The target is a winged helix-turn-helix transcriptional regulator from the Terrabacteria group.

Target sequence: MRVSPDFHEAVELIGKRWTGAIVWALSERSHYFAELTHVVPGLSDRLLSRRLRELESEGVVERNVHAGTPPRVSYALTEKGRALRPAIRELRAWAQRWNGTHS

Starting antibody Fv, numbered sequentially along each chain: VH: EVQLVESGGGLVQPGGSLRLSCAASGYTLSGGYIHWVRQAPGKGLEWVARVSPSSGSTSYNQKFKGRFTLSVDNSKNTAYLQMNSLRAEDTAVYYCARRILSWWGQGTLVTVSS VL: DIQMTQSPSSLSASVGDRVTITCRSSQSIIDDAGLNELHWYQQKPGKAPKLLIYTVDLLKSGVPSRFSGSGSGTDFTLTISSLQPEDFATYFCSQDYLLIYTFGQGTKVEIK

A model of the two together, with the target as the first chain:
Amino acid sequence: MRVSPDFHEAVELIGKRWTGAIVWALSERSHYFAELTHVVPGLSDRLLSRRLRELESEGVVERNVHAGTPPRVSYALTEKGRALRPAIRELRAWAQRWNGTHS
Amino acid sequence: EVQLVESGGGLVQPGGSLRLSCAASGYTLSGGYIHWVRQAPGKGLEWVARVSPSSGSTSYNQKFKGRFTLSVDNSKNTAYLQMNSLRAEDTAVYYCARRILSWWGQGTLVTVSS
Amino acid sequence: DIQMTQSPSSLSASVGDRVTITCRSSQSIIDDAGLNELHWYQQKPGKAPKLLIYTVDLLKSGVPSRFSGSGSGTDFTLTISSLQPEDFATYFCSQDYLLIYTFGQGTKVEIK
Repeated sequence: MRVSPDFHEAVELIGKRWTGAIVWALSERSHYFAELTHVVPGLSDRLLSRRLRELESEGVVERNVHAGTPPRVSYALTEKGRALRPAIRELRAWAQRWNGTHS
Repeated sequence: EVQLVESGGGLVQPGGSLRLSCAASGYTLSGGYIHWVRQAPGKGLEWVARVSPSSGSTSYNQKFKGRFTLSVDNSKNTAYLQMNSLRAEDTAVYYCARRILSWWGQGTLVTVSS
Repeated sequence: DIQMTQSPSSLSASVGDRVTITCRSSQSIIDDAGLNELHWYQQKPGKAPKLLIYTVDLLKSGVPSRFSGSGSGTDFTLTISSLQPEDFATYFCSQDYLLIYTFGQGTKVEIK
């Protein structure tokens, strides 16, 4: 029996450090970069920015430019990214049950 | 594998119109932006426009403002570029590409000639 | 518009050589996240461009590790550490600061 390439790639993407947390933070609402730096504590700005670009290249996240002086950029889940929400929710529930801090 | 297929290119006279199509196969378009990028024969690349299938948001290279309109039909998994008032300098291969220009179609040739 | 200037316009090299291509932007392309929005593409004759590297130094999945990128501010470099026969192509840089794309004019790499 073989692990399908599609499933393997999905697990490798979601399994990168902080990726699940970023996707979960964006599932609540879109964020400006500065807001995201406060939502995921312990994640450096440099790693956050690189993860966002990786997620954008995979079509999970997209940037939106808002008119203004100066223009502002927000980050939101795409439809593909929003489709991950049920999986992330189940992973959070699993972690709470089996690896939780309330032991 | 991502596959994007452009169609609708051809020969058109100056002042004419064409509608180009970019159809995705094997998966859903709504995983990021769809762009149009053109390349005149023997020349470099020029970004034309983008649309988000997720939000419907569009943006255009100002050079083409008013002549080109980009849209998405999610039910057909297809993006469209409506090109009006075509000029000889619009002669190019037109590519669609997705996300941060991560995957490209094969291109469709538009020739504007009298 | 942010202009992207590549150097050289063309070069010839042997299999195994280290090749460098430079790209200069007319202004800073650092975005709200502190990243330079600079990408590199490979285009073979009669084919569409292919993304190699995004955001200066992030390698696209499936791209050989002999390709690497570096740079900051307005000056950026694509390096091919050991040129292979399949690397004969034209290479483009691009920027997408505020999601507006412009491209360098291209660098043609010919293998002797």

All structures and binding outcomes here are computed predictions, not measurements.

## Candidate 1

Do heavy-chain G31R and G32D with light-chain A33L improve predicted binding, or are they a liability? They are a severe liability. The glycines sat at the edge of the target's Gly59 and Thr78, and Ala33 rested on its Phe33. With three larger side chains, no reliable pose emerges, and no single edit can be blamed.

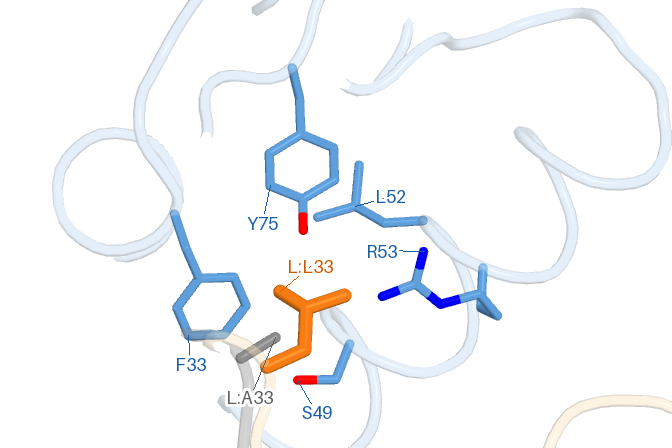
Light-chain A33L near target Phe33, Ser49 and Arg53, with the old side chain gray, the new one orange and target residues blue. Throughout, dashed lines are the polar contacts of just the one model drawn; the text counts only contacts that most of the models share.

## Candidate 2

Is the variant with heavy-chain S30Y and Y33Q and light-chain E37K and Y54H a predicted downgrade from the running best? Yes, a steep one. Ser30 hydrogen-bonded to target Glu79, Tyr33 engaged target Glu62 through Asn64, and Tyr54 lay against the helix bearing target Arg53. Glu37 formed salt bridges with target Arg53 and Arg63, which lysine would plausibly repel, but no dependable complex is available to confirm this.

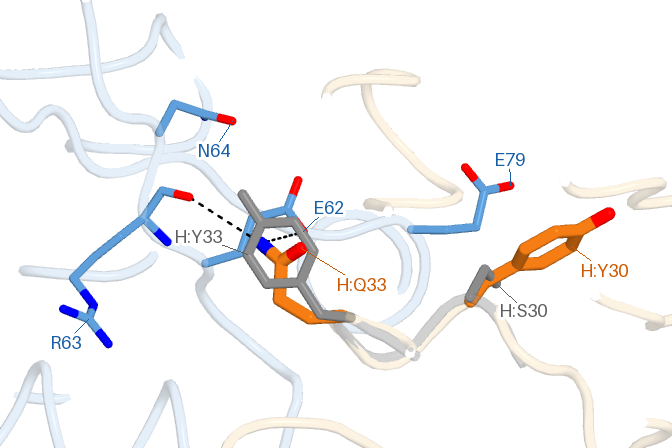
Heavy-chain S30Y and Y33Q with target Glu62, Arg63, Asn64 and Glu79.

## Candidate 3

If you tried heavy-chain G31Q and S54Y with light-chain L35Y and L99A, what would you anticipate? A large decline in predicted binding. Ser54 bonded to the backbone of target Glu79, Leu35 lay against target Ser49 and Arg53, and Leu99 against target Arg63 and Val65. Three side chains grow and one shrinks, leaving the placement too uncertain to interpret.

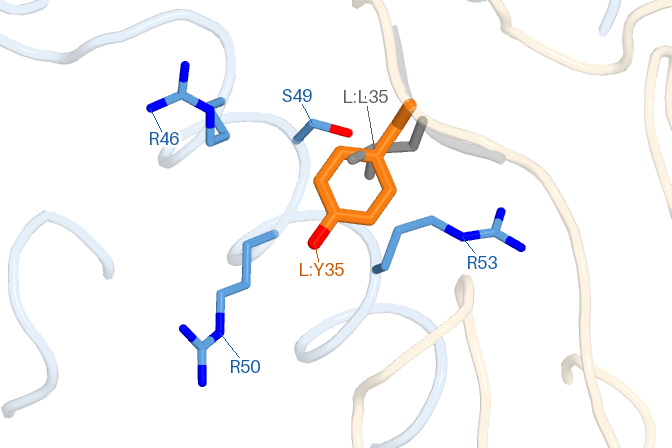
Light-chain L35Y with target Arg46, Ser49, Arg50 and Arg53.

## Candidate 4

Is heavy-chain G32E alone predicted to enhance affinity, reduce it, or be neutral? It sharply reduces it. Gly32, in CDR-H1, grazed target Gly59, Glu62 and Thr78, and glutamate there yields no trustworthy pose. Crowding or repulsion from Glu62 is a reasonable inference, and either would also fit the aspartate in candidate 1.

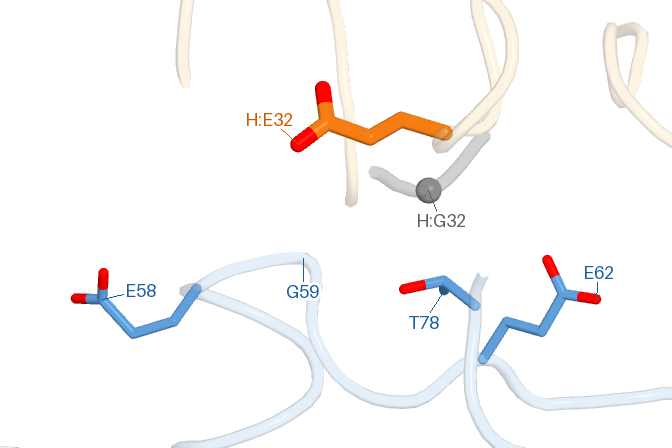
Heavy-chain G32E with target Glu58, Gly59, Glu62 and Thr78.

## Candidate 5

Does light-chain E37D help predicted binding, or hurt it? It helps, and becomes the running best. This CDR-L1 position keeps its salt bridges to target Arg53 and Arg63 and now also nestles against Arg53. Heavy-chain Ser30 gains a backbone hydrogen bond to target Glu79, although light-chain Thr55 loosens from Arg53. The shorter acid may let the partners settle together while preserving the charge pairing.

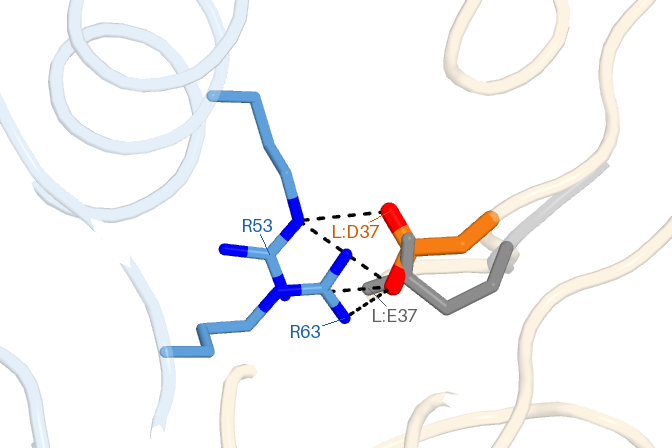
Light-chain E37D with target Arg53 and Arg63.

## Candidate 6

Should light-chain I30D be considered a downgrade from the running best? Yes, it is predicted to bind less well. Neither side chain touches the target consistently, yet light-chain Asp32 leaves target Val73 and heavy-chain Ser30 loses its new backbone bond. The effect appears indirect, perhaps because isoleucine supports the shape of CDR-L1.

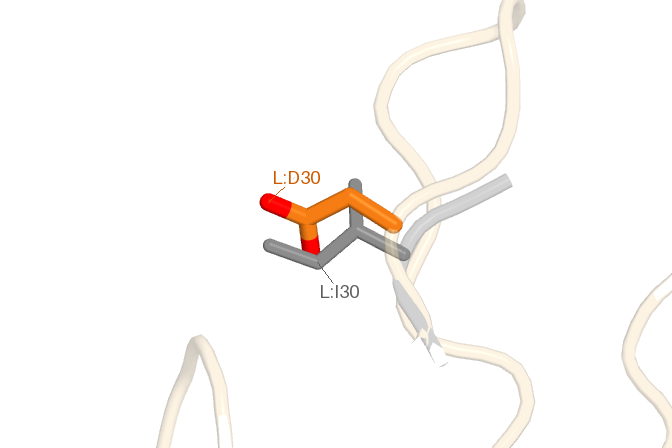
Light-chain I30D, with no target residue close enough to be drawn.

## Candidate 7

What would you expect from light-chain G34Q, L58I and L99D? A large drop in predicted binding. Position 34 stays out of steady contact, and position 58 stays against target Arg50. Asp99 looks attractive, replacing leucine's packing on target Arg63 with a salt bridge and bonding to the backbone of target Val65. However, light-chain Asp31 switches from target Arg53 to Arg63, so a new salt bridge comes with a wider rearrangement whose cause is not isolated.

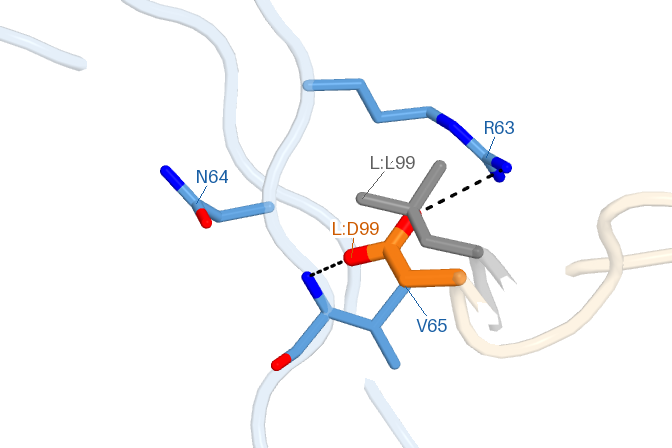
Light-chain L99D with target Arg63, Asn64 and Val65.

## Candidate 8

How would you classify heavy-chain Y33P, S57I and I100M with light-chain L58I: enhancing, reducing or neutral? They enhance predicted affinity, and all four enter the running best. Pro33 gives up tyrosine's hydrogen bonds but still rests on target Glu62, while heavy-chain Arg50 takes over bonding to the backbone of target Arg63. Ile57 reaches target Asn64, which serine did not steadily touch. Met100 retains contact with target Glu56 and Ser57, and Ile58 with target Arg50. Heavy-chain Ser54 shifts its bond from target Glu79 to Glu62, and heavy-chain Thr28 picks up Glu79. The credit belongs to the set.

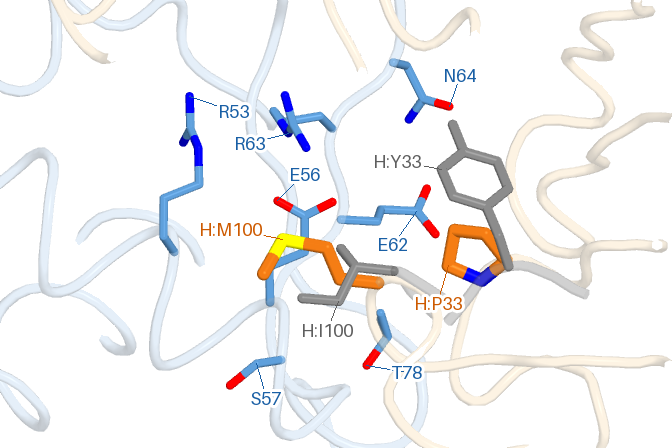
Heavy-chain I100M and Y33P with target Glu56, Ser57, Glu62, Arg63 and Asn64.

## Candidate 9

Are heavy-chain Y27R and G31S with light-chain Y54N and L98F an asset or a liability? They are a major predicted liability. Arg27 makes no steady contact, Ser31 adds hydrogen bonds to target Thr78 and Lys80, and Phe98 extends from target Pro71 to Val73. Against these gains, Asn54 trades tyrosine's broad contact with target Arg53, Glu54 and Ser57 for a bond to the Arg53 backbone. Heavy-chain Thr28 and Ser30 also lose their bonds to target Glu79. Either loss could matter.

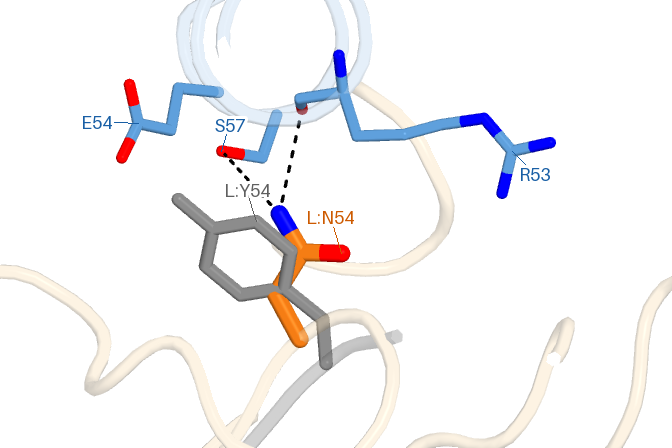
Light-chain Y54N with target Arg53, Glu54 and Ser57.

## Candidate 10

Is heavy-chain L29S with light-chain I30D and G34Q a step down from the running best? Yes, a predicted step down. None of these positions held the target, and afterward only Ser29 brushes target Glu79. Neighboring bonds to Glu79 disappear, and light-chain Asp96 sits near the like-charged target Glu56. As in candidate 6, altered loop shape is a possible cause.

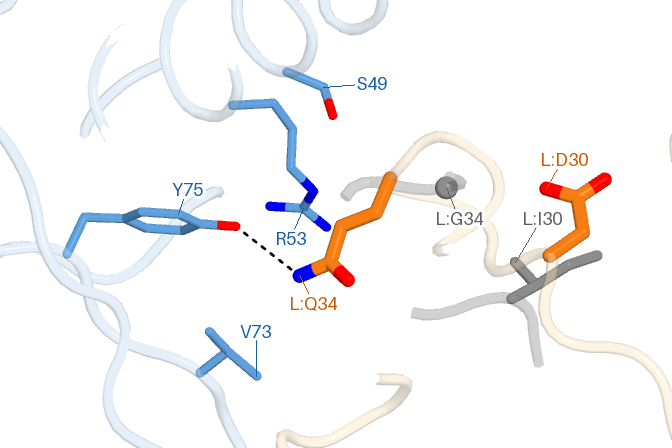
Light-chain G34Q and I30D with target Ser49, Arg53, Val73 and Tyr75.

## Candidate 11

If you combined heavy-chain G31S and R99L with light-chain A33P and I58T, what would follow? A steep decline in predicted binding. Leu99 removes a positive charge near target Lys80 but forfeits packing on target Glu58, and Thr58 hardly reaches target Arg50. Ser31 only skims the surface, while Pro33 adds contact with target Asp45. The heavy chain's hold on target Glu79 also weakens, so relieving one repulsion apparently cannot offset the rest.

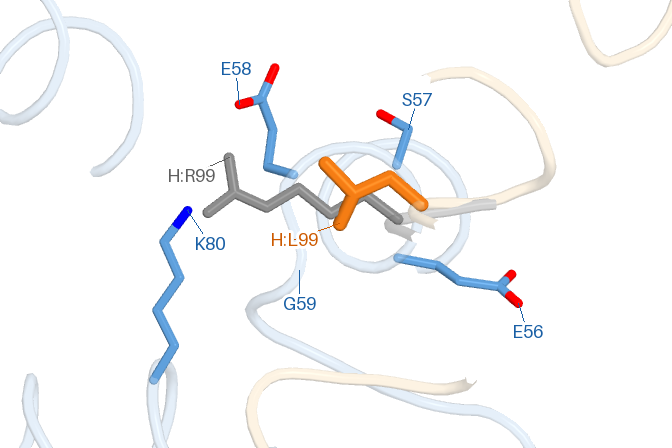
Heavy-chain R99L with target Glu58, Gly59 and Lys80.

## Candidate 12

Is light-chain A33P by itself enhancing, reducing or neutral for predicted affinity? It is reducing. Proline keeps alanine's contact with target Phe33 and adds Asp45, but neighboring light-chain Asp32 comes away from target Val73 and Tyr75. Proline's rigid backbone may restrict how CDR-L1 fits.

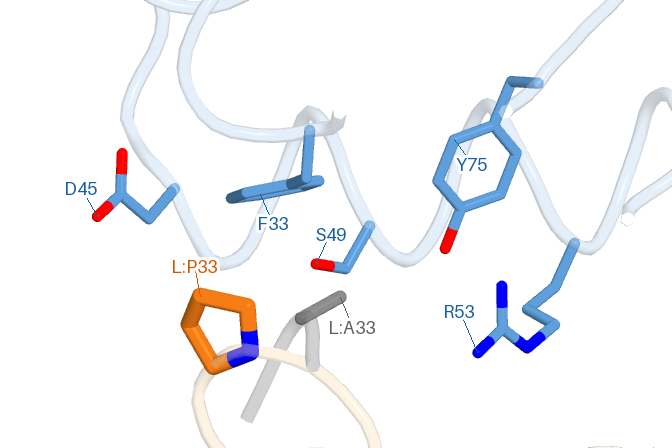
Light-chain A33P with target Phe33, Asp45 and Tyr75.

## Candidate 13

Does light-chain T55R improve predicted binding, or impair it? It impairs it greatly. This CDR-L2 threonine only grazed target Arg53. Arginine gains a hydrogen bond to target Ser49, but light-chain Asp31 loses its salt bridge to Arg53, even as light-chain Asp96 gains one. A long, positive side chain probably fits poorly beside target Arg46, Arg50 and Arg53.

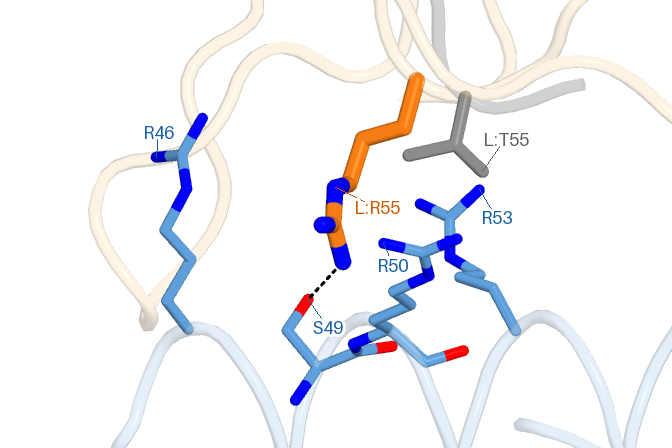
Light-chain T55R with target Arg46, Ser49, Arg50 and Arg53.

## Candidate 14

Should light-chain A33G, L35N and L99N count as a downgrade from the running best? No, they are a predicted upgrade and are carried forward. Gly33 exchanges packing on target Phe33 for a backbone hydrogen bond to target Arg46, and light-chain Asp32 moves onto Phe33. Asn35 replaces leucine's nonpolar contacts with bonds to target Arg46 and Ser49. Asn99 bonds to both the backbone and side chain of target Arg63 while staying against Val65. Glycine's flexibility and asparagine's ability to donate and accept hydrogen bonds may suit this polar surface, though the edits act together here.

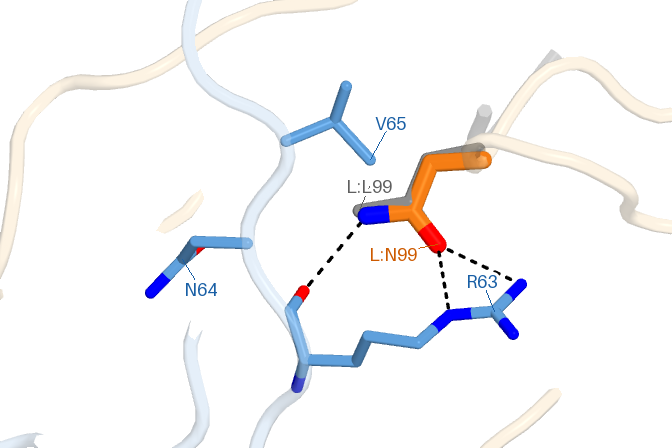
Light-chain L99N with target Arg63, Asn64 and Val65.

## Candidate 15

What would you anticipate from heavy-chain S52A with light-chain D32N and N35F? A decline in predicted binding. Ala52 lacks the hydroxyl that bonded to target Glu62, and Asn32 stays on target Phe33 but drops a negative charge. Phe35 substitutes packing on target Arg46, Ser49 and Arg50 for hydrogen bonds, and light-chain Gly33 loses its backbone bond.

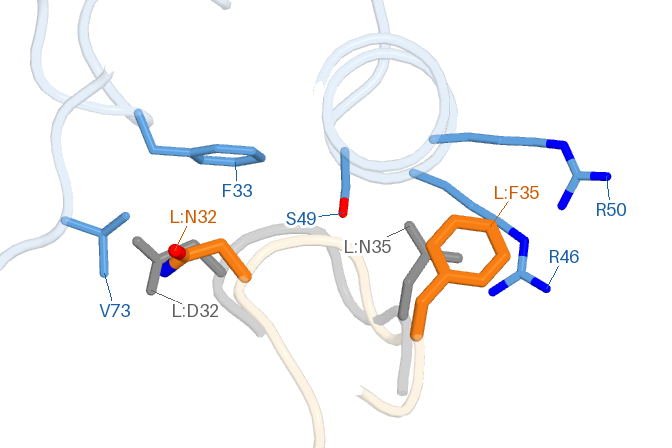
Light-chain N35F and D32N with target Phe33, Arg46, Ser49 and Arg50.

## Candidate 16

Would you call light-chain N35L enhancing, reducing or neutral? Its predicted affinity is about neutral, so the running best keeps asparagine. Leucine touches the same target residues as phenylalanine did, and the same Gly33 bond disappears. Packing can apparently stand in for these hydrogen bonds. Candidate 15 therefore more likely suffered from its other edits or from phenylalanine's bulk.

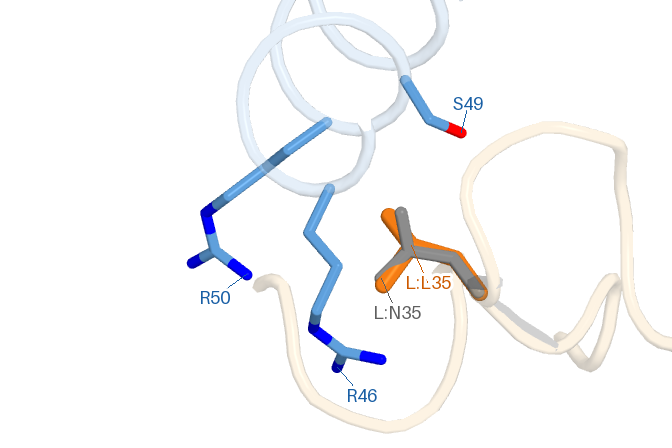
Light-chain N35L with target Arg46, Ser49 and Arg50.

## Candidate 17

Do heavy-chain G31L and S52R with light-chain G33K and D37L benefit predicted binding, or harm it? They harm it badly, and no credible pose results. The edits enlarge both glycines, replace the serine bonded to target Glu62, and remove an acid paired with target Arg53 and Arg63. Their separate effects are unknown.

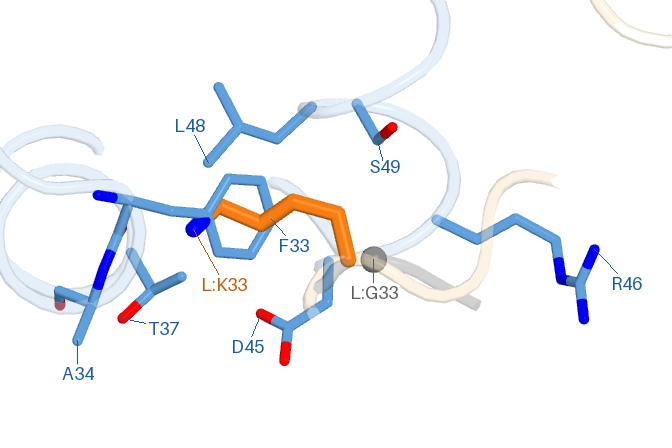
Light-chain G33K, laid onto the earlier design's pose, with target Phe33, Asp45, Arg46 and Ser49.

## What the predictions favor

Candidate 14 is the best overall, with a confidently modelled interface and far better predicted binding than the start. It carries heavy-chain Y33P, S57I and I100M and light-chain A33G, L35N, E37D, L58I and L99N.

Final sequence: VH: EVQLVESGGGLVQPGGSLRLSCAASGYTLSGGPIHWVRQAPGKGLEWVARVSPSSGITSYNQKFKGRFTLSVDNSKNTAYLQMNSLRAEDTAVYYCARRMLSWWGQGTLVTVSS VL: DIQMTQSPSSLSASVGDRVTITCRSSQSIIDDGGNNDLHWYQQKPGKAPKLLIYTVDILKSGVPSRFSGSGSGTDFTLTISSLQPEDFATYFCSQDYLNIYTFGQGTKVEIK

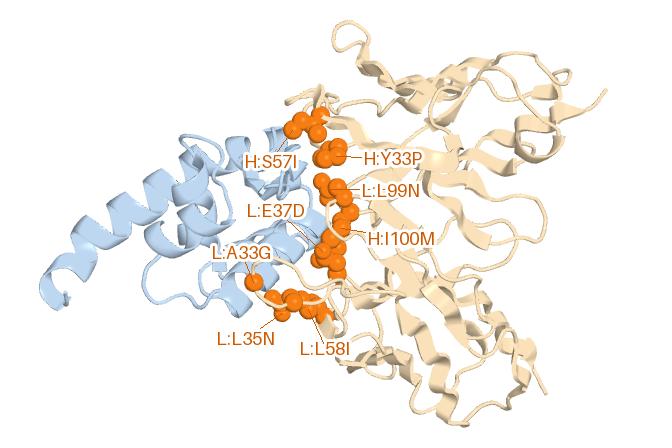
The whole final complex, with the target pale blue, the binder pale orange and side chains that differ from the start as orange spheres.

The predictions favor acids facing the target's arginines: light-chain Asp37 and Asp96 for Arg53 and Arg63, and light-chain Asp57 for Arg50. Aspartate beats glutamate at position 37, the one gain traced to a single edit. Light-chain Tyr54 and heavy-chain Met100 cover the helix from target Arg53 to Ser57, while small hydroxyls at heavy-chain 30, 52 and 54 serve target Glu79 and Glu62.

In combination, the predictions also favor glycine at light-chain 33, neutral asparagine at light-chain 99, and proline and isoleucine at heavy-chain 33 and 57. Light-chain 35 accepts either asparagine or leucine.

They disfavor glutamate at heavy-chain 32, arginine at light-chain 55, proline at light-chain 33 and aspartate at light-chain 30, even though that last position makes no steady target contact. Keeping heavy-chain Gly31 also looks prudent, although its replacements were only tried alongside other edits.